# Swaps in a minibinder against a CobQ/CobB/MinD/ParA domain protein

The target is a CobQ/CobB/MinD/ParA nucleotide binding domain-containing protein from Campylobacterota.

Target sequence: MQIIIYNQKGGVGKSMLATQLALYFDTTIIELDPYGMLNDTLGDDIVYKVELNEKVPEIKEGDVIYDFGGFDDLRLDEISKSADLIIIPFNPTINSLGTTLKSYNRVKTQNVPVLFVVNAVLNDKDVEESISFIKENTQDEIDFFVIPHTRALQTVENEGVSIIEFANSSGLRKHTYRKISGIMKDFVKKIEEYLE

Starting binder: PSAREEYRQFFKDLERFFLMFDEEDIAAFSDERIESFKRFLREFMAVAERLVAEGSEEAREMYELVRDAERDPRGMFREAKRRFLEIKGR

Here is the predicted structure of the unmutated complex.
């Protein structure tokens, strides 16, 4: 399983998704964002930070998540050759949609399945409008997954386990995180369909 | 684990619960979800009571808060959350 998380826009939830997927699938993150702080949060056993002028490790076998920075990274072409899925997370805001389209146009020629993730929403109208905007401007068959805005992931970010596992660790945690845990279960199931 | 360690874990979990939900959310909970919350509150009372026996004033205040919430989770939610935040803010 090799997954790329890519958007040339910063602040769209790339690191949060990388964290939840790596903890759920028990896999390594290759951090390509020079300003990324994931190794400070998750530790060097999970996160290998690649410096800007460092050669990216060649992963021929095994599970890995590539967390790209908020810029047009030329290393995408080589990394895409072994990728099973490219995830493009975005916020449904006007400032995010243009860069998100640019990011899609950058990856669409790589012959790798693409999943858009709509991250952090306040109401259903903004989600539907953002999806329609992307569909109208790509004219491709495109797959989307919606993750609602939640403070839940911040409240457990230092626990060292996925929200799915944390929610199952006690009866109250199960009820506290029932909604987001269910959504994240559906998300990982959708990812598993791409890996088969 | 010690009573202090158990108390800290229950305290943290109640804090998370209060962060995620407001009074309108609790009003909409099913009876099953309310009963699960009451069970947690009863367990927390038992741990707090052990620290009260050791002389903890914070644990005494927490015990009374949690007891009142367990008796009427929907009706006491706003007040219990307010009292919790006061204890936390010290």

All structures and binding effects here are computed predictions, not measurements.

## Design 1: isoleucine in place of Phe21, tryptophan in place of Phe29

What verdict would you give the binder's Ile21 and Trp29 swaps?

Prediction: Very favourable; binding goes far up. The start has no reliable pose, whereas here two binder loop residues meet a target helix, Ile21 against Thr176 and Trp29 against His175. A branched side chain may suit the threonine, and a broad ring the histidine, but neither swap is tested alone. This becomes the reference, the best design so far, on which further swaps are made.

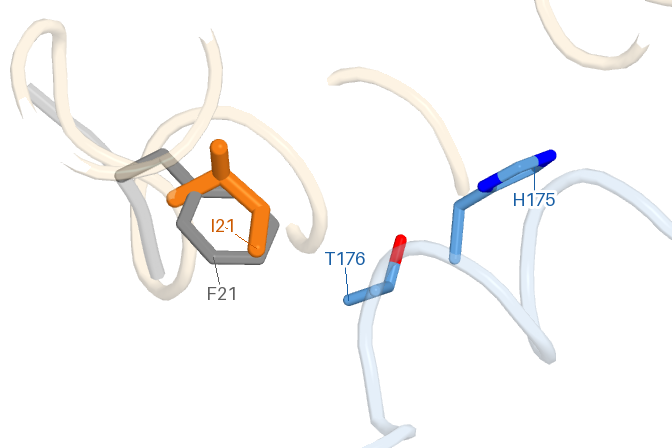
Isoleucine (orange) in place of Phe21 (gray), with target His175 and Thr176 (blue). Each close-up shows one of several predicted models, with close polar atoms joined by dashes; only those that persist from model to model count as bonds in the text.

## Design 2: tryptophan in place of Arg16, threonine in place of Phe37

How is binding affected by Trp16 and Thr37?

Prediction: Very negatively, leaving no dependable pose. In the reference, Arg16 on binder helix 1 forms a salt bridge with target Glu159 and lies against Phe166 and Tyr177, though near the target's like-charged Arg173. Phe37 on binder helix 3 rests on target Leu172 and His175. Losing either residue could matter, and the reference stays.

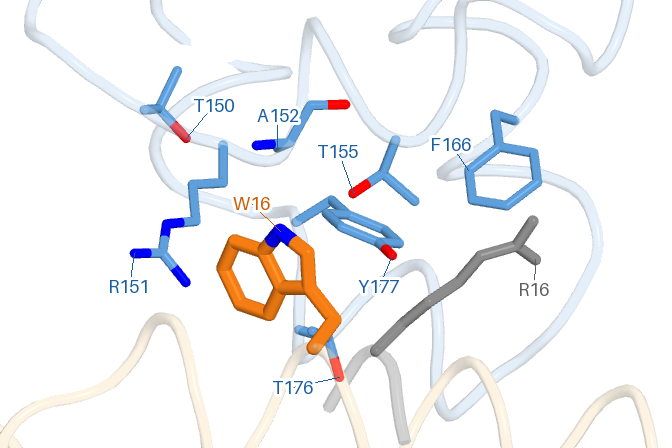
Tryptophan in place of Arg16, with target residues including Thr155, Phe166 and Tyr177.

## Design 3: tyrosine in place of Ile21, asparagine in place of Phe37

Does the Tyr21 and Asn37 variant bind better or worse than the reference?

Prediction: Far worse; binding drops and the pose is uncertain. Polar asparagine probably replaces the ring poorly against target Leu172 and His175. Tyrosine also returns an aromatic ring to where binder Ile21 fits against target Thr176. Neither swap is kept.

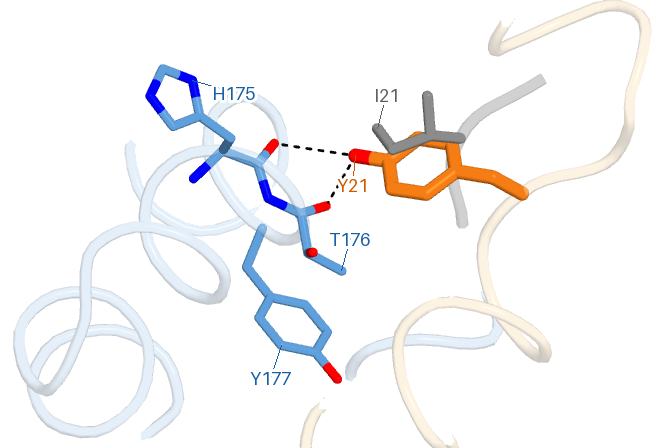
Tyrosine in place of Ile21, with target His175, Thr176 and Tyr177.

## Design 4: methionine in place of Leu19, alanine in place of Phe37

What happens to affinity when Met19 and Ala37 enter the binder?

Prediction: Affinity falls sharply, with no trustworthy pose. Leu19 on binder helix 1 only grazes target Arg151 and Thr155, so removing the Phe37 ring is the likelier cause, though unproven. The reference stands.

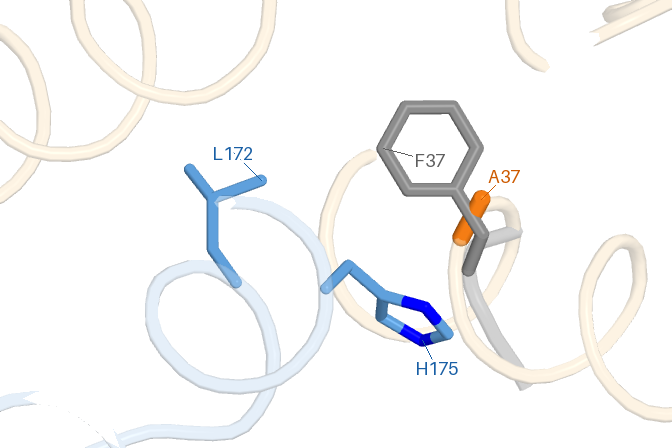
Alanine in place of Phe37, overlaid on the reference pose, with target Leu172 and His175.

## Design 5: isoleucine in place of Asp13, tryptophan in place of Phe37

How would you judge Ile13 and Trp37 for binding?

Prediction: Very unfavourable; the binder cannot be placed reliably. Asp13 on its first helix lies against target Leu172 and forms a salt bridge with Arg173, which isoleucine cannot do. The larger ring at binder position 37 may add strain. Both swaps are dropped.

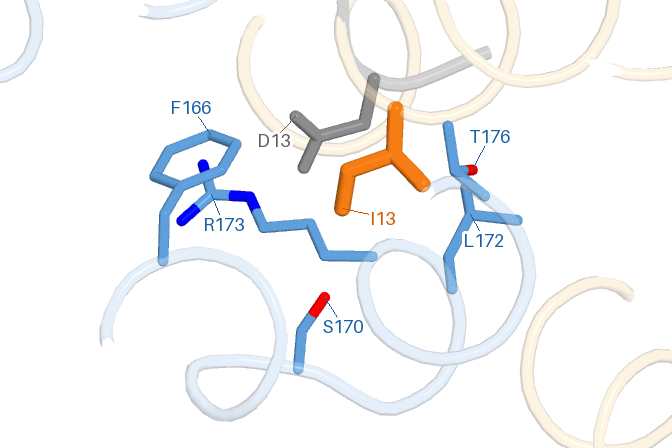
Isoleucine in place of Asp13, overlaid on the reference pose, with target residues including Ser170, Leu172 and Arg173.

## Design 6: glutamine in place of Phe10

How does Gln10 affect binding?

Prediction: It doesn't, really. Neither side chain at this helix 1 position touches the target consistently. Binder Arg16 loses its packing with target Phe166 and Tyr177, and binder Met20 with Tyr177, at no evident cost. The reference is unchanged.

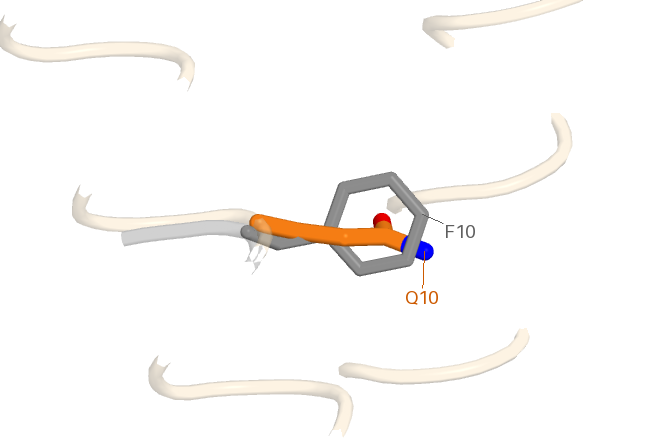
Glutamine in place of Phe10, with no target residue near enough to draw.

## Design 7: glutamate in place of Asp25, tryptophan in place of Phe37

Would you expect better or worse binding with Glu25 and Trp37?

Prediction: Worse; binding drops. Glu25 on binder helix 2 keeps the salt bridge to target Lys179 and adds packing there, while Trp37 still meets target Leu172 and His175. Binder Phe40 gains contact with target His175, but binder Phe17 loses target Leu172, perhaps because the larger ring crowds its neighbours. Neither swap carries forward.

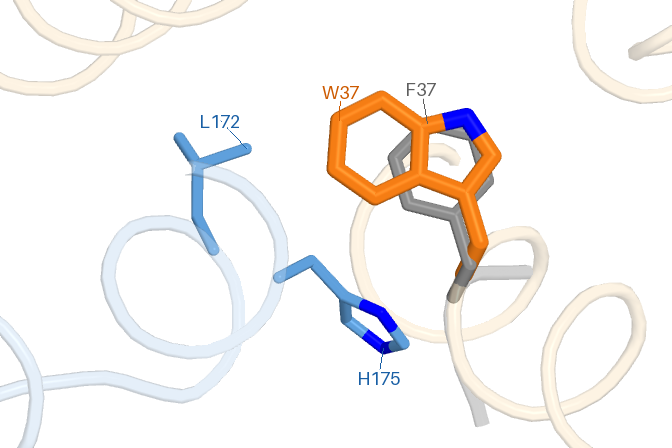
Tryptophan in place of Phe37, with target Leu172 and His175.

## Design 8: tryptophan in place of Arg16, phenylalanine in place of Met20

What do Trp16 and Phe20 do to affinity?

Prediction: Affinity falls steeply. Trp16 touches target Thr155 but gives up arginine's contacts with Glu159, Phe166 and Tyr177. Phe20, also on binder helix 1, keeps methionine's target partners Arg151, Ala152, Thr176 and Tyr177, while binder Phe17 loses Thr176. The added bulk may unseat this helix. The reference stays.

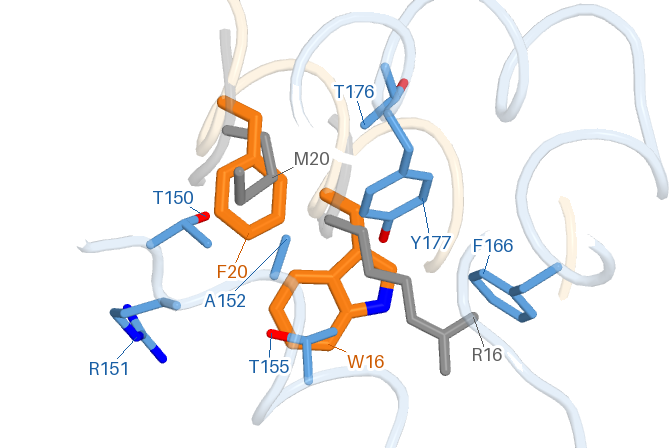
Phenylalanine in place of Met20 and tryptophan in place of Arg16, with target residues including Arg151, Thr155 and Tyr177.

## Design 9: isoleucine in place of Asp13, threonine in place of Arg33

What is your verdict on Ile13 and Thr33?

Prediction: Very unfavourable; binding goes far down, with no clear pose. Arg33 on binder helix 3 hydrogen-bonds to target His175, including its backbone, and lies against Arg178 despite their like charges. Threonine is probably too short to substitute. However, Ile13 also appears in design 5 and may share the blame. Neither is kept.

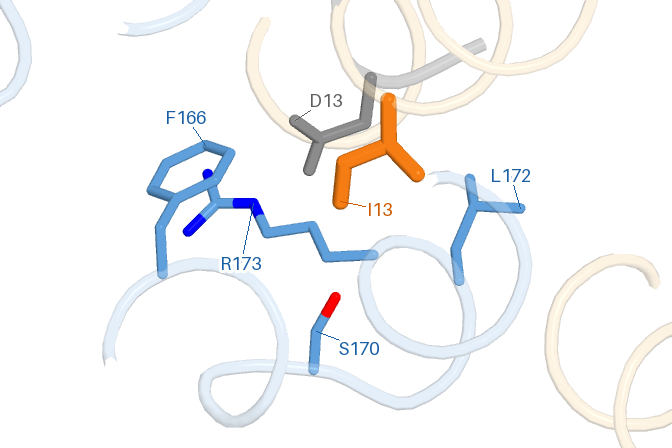
Isoleucine in place of Asp13, overlaid on the reference pose, with target Phe166, Ser170, Leu172 and Arg173.

## Design 10: leucine in place of Phe40

How is binding affected by Leu40?

Prediction: Positively. On binder helix 3, leucine sits against target Gly171 as phenylalanine does, and binder Phe10 now reaches target Leu172. The smaller side chain may let the helices settle closer. This is the new reference.

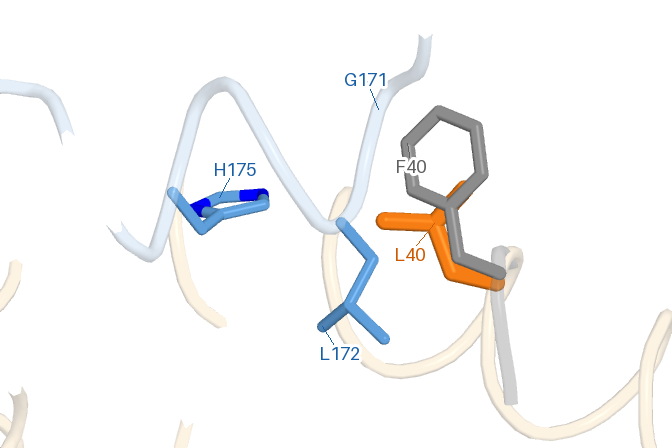
Leucine in place of Phe40, with target Gly171, Leu172 and His175.

## Design 11: glutamate in place of Arg16, aspartate in place of Leu19

Does the Glu16 and Asp19 variant bind better or worse than the reference?

Prediction: Better; binding improves. Glu16 gives up target Glu159 and Phe166, but turns repulsion with Arg173 into a salt bridge and hydrogen-bonds to Tyr177. Asp19 replaces leucine's packing against target Arg151 with a salt bridge and a backbone hydrogen bond. Acids appear to suit these arginines.

Elsewhere, binder Asp13 gains a hydrogen bond to target Ser170 and binder Leu14 meets target Leu172, although binder Met20 loses target Tyr177 and binder Lys12 nears the target's positive Arg173. Both swaps join the reference.

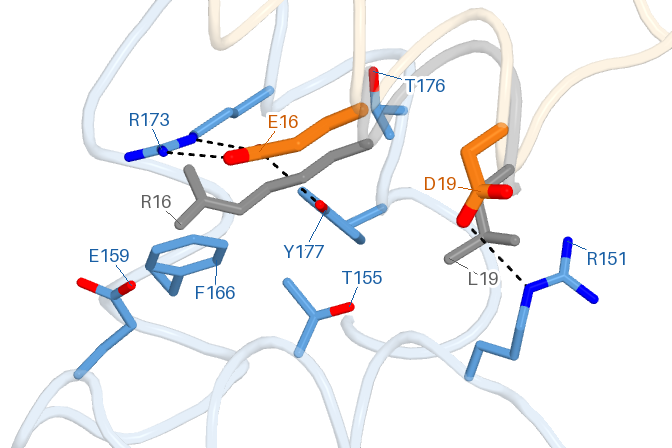
Glutamate in place of Arg16 and aspartate in place of Leu19, with target residues including Arg151, Glu159, Arg173 and Tyr177.

## Design 12: methionine in place of Glu16

What happens to affinity when Met16 is introduced?

Prediction: Affinity falls. Methionine touches target Thr155 but loses the bonds to Arg173 and Tyr177. Hydrogen bonds from binder Asp13 and Asp19 also disappear. This single swap supports a role for Glu16's polar contacts, and Glu16 stays.

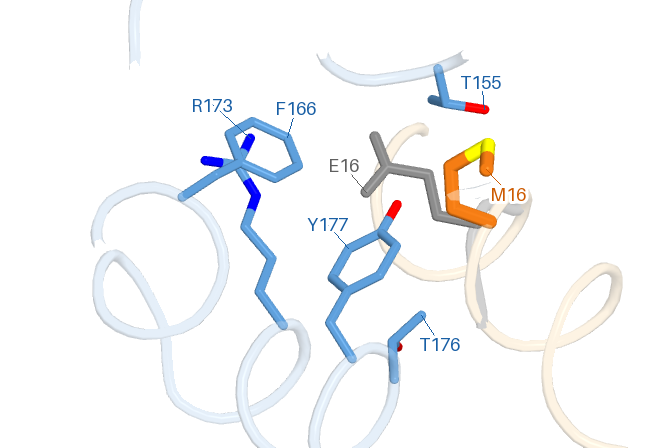
Methionine in place of Glu16, with target residues including Thr155, Arg173 and Tyr177.

## Design 13: aspartate in place of Ser36

What verdict would you give Asp36?

Prediction: Neutral; binding is about flat. Ser36 on binder helix 3 only brushes target His175, whereas aspartate rests against it and forms a hydrogen bond. Binder Phe37 loses that histidine, possibly cancelling the gain. Ser36 stays.

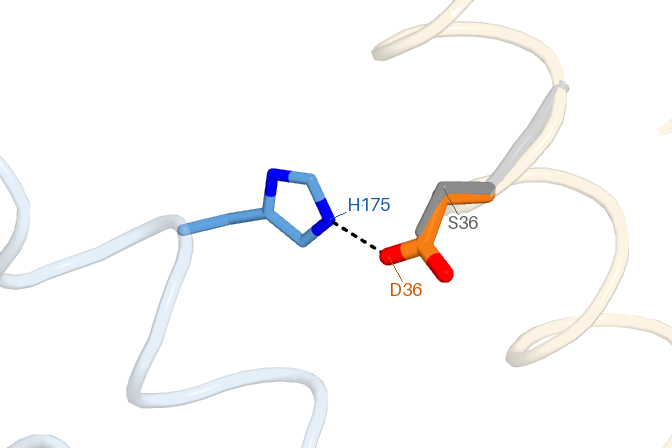
Aspartate in place of Ser36, with target His175.

## Design 14: tyrosine in place of Asp13

How does binding respond to Tyr13?

Prediction: Hardly at all. Tyrosine loses the hydrogen bond to target Ser170 and the salt bridge to Arg173, but lies against both and Leu172. Binder Met20 also regains target Tyr177, so packing may offset the lost bonds. The reference keeps Asp13.

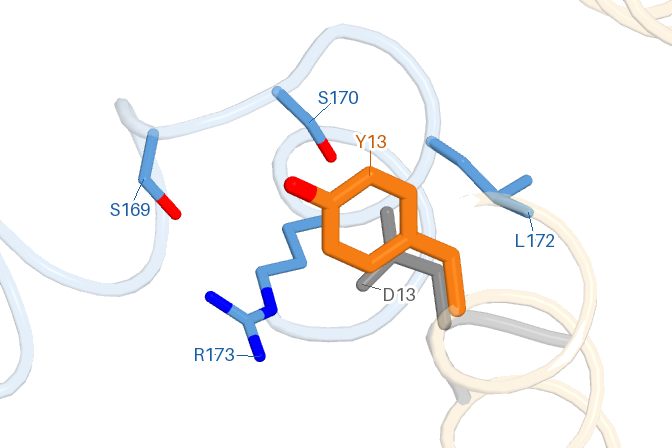
Tyrosine in place of Asp13, with target Ser169, Ser170, Leu172 and Arg173.

## Design 15: alanine in place of Leu14, phenylalanine in place of Glu16

Is binding better or worse with Ala14 and Phe16?

Prediction: Worse; binding drops. Ala14 on binder helix 1 scarcely reaches leucine's partner, target Leu172. Phe16 lies against target Thr155, Phe166 and Tyr177 without glutamate's polar bonds. Target Leu172 also loses binder Phe37 while gaining binder Leu40. Either swap could be responsible, and neither is kept.

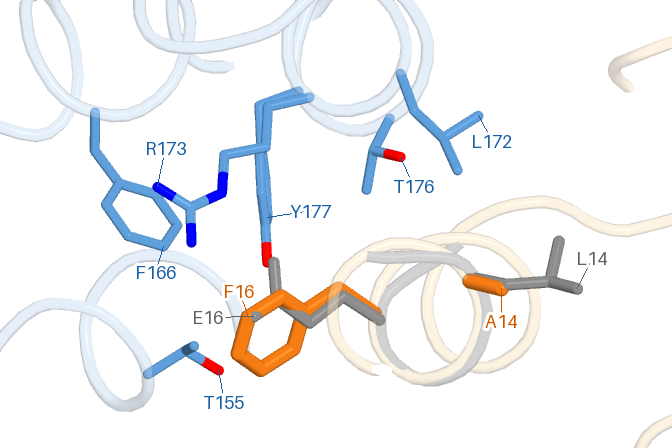
Phenylalanine in place of Glu16 and alanine in place of Leu14, with target residues including Phe166, Leu172 and Tyr177.

## The best design and what this target wants

Design 11 ranks best and is predicted to bind far better than the start, with a confidently modelled interface. It carries Glu16, Asp19, Ile21, Trp29 and Leu40.

Final binder: PSAREEYRQFFKDLEEFFDMIDEEDIAAWSDERIESFKRLLREFMAVAERLVAEGSEEAREMYELVRDAERDPRGMFREAKRRFLEIKGR

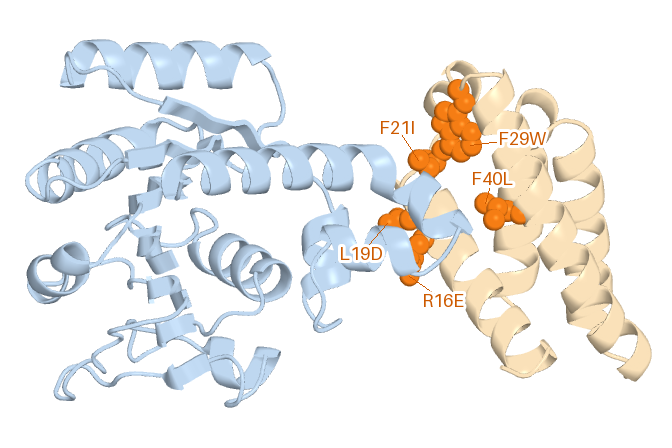
The final complex, with the target pale blue, the binder pale orange and side chains that differ from the start as orange spheres.

The predictions favour nonpolar cover for the target helix bearing Gly171, Leu172, His175 and Thr176. Binder Phe10, Leu14, Phe17, Met20, Ile21, Trp29, Phe37 and Leu40 supply it, with leucine preferred to phenylalanine at position 40. Around this patch they favour binder acids, Glu16 facing target Arg173 and Asp19 facing target Arg151, while the binder's long Arg33 hydrogen-bonds to target His175. Binder position 13 accepts aspartate or tyrosine, and positions 10 and 36 tolerate the polar swaps tried.

The predictions argue against hydrophobic residues at binder position 16. They also discourage isoleucine at 13 and replacing Phe37, although those two warnings rest entirely on paired swaps.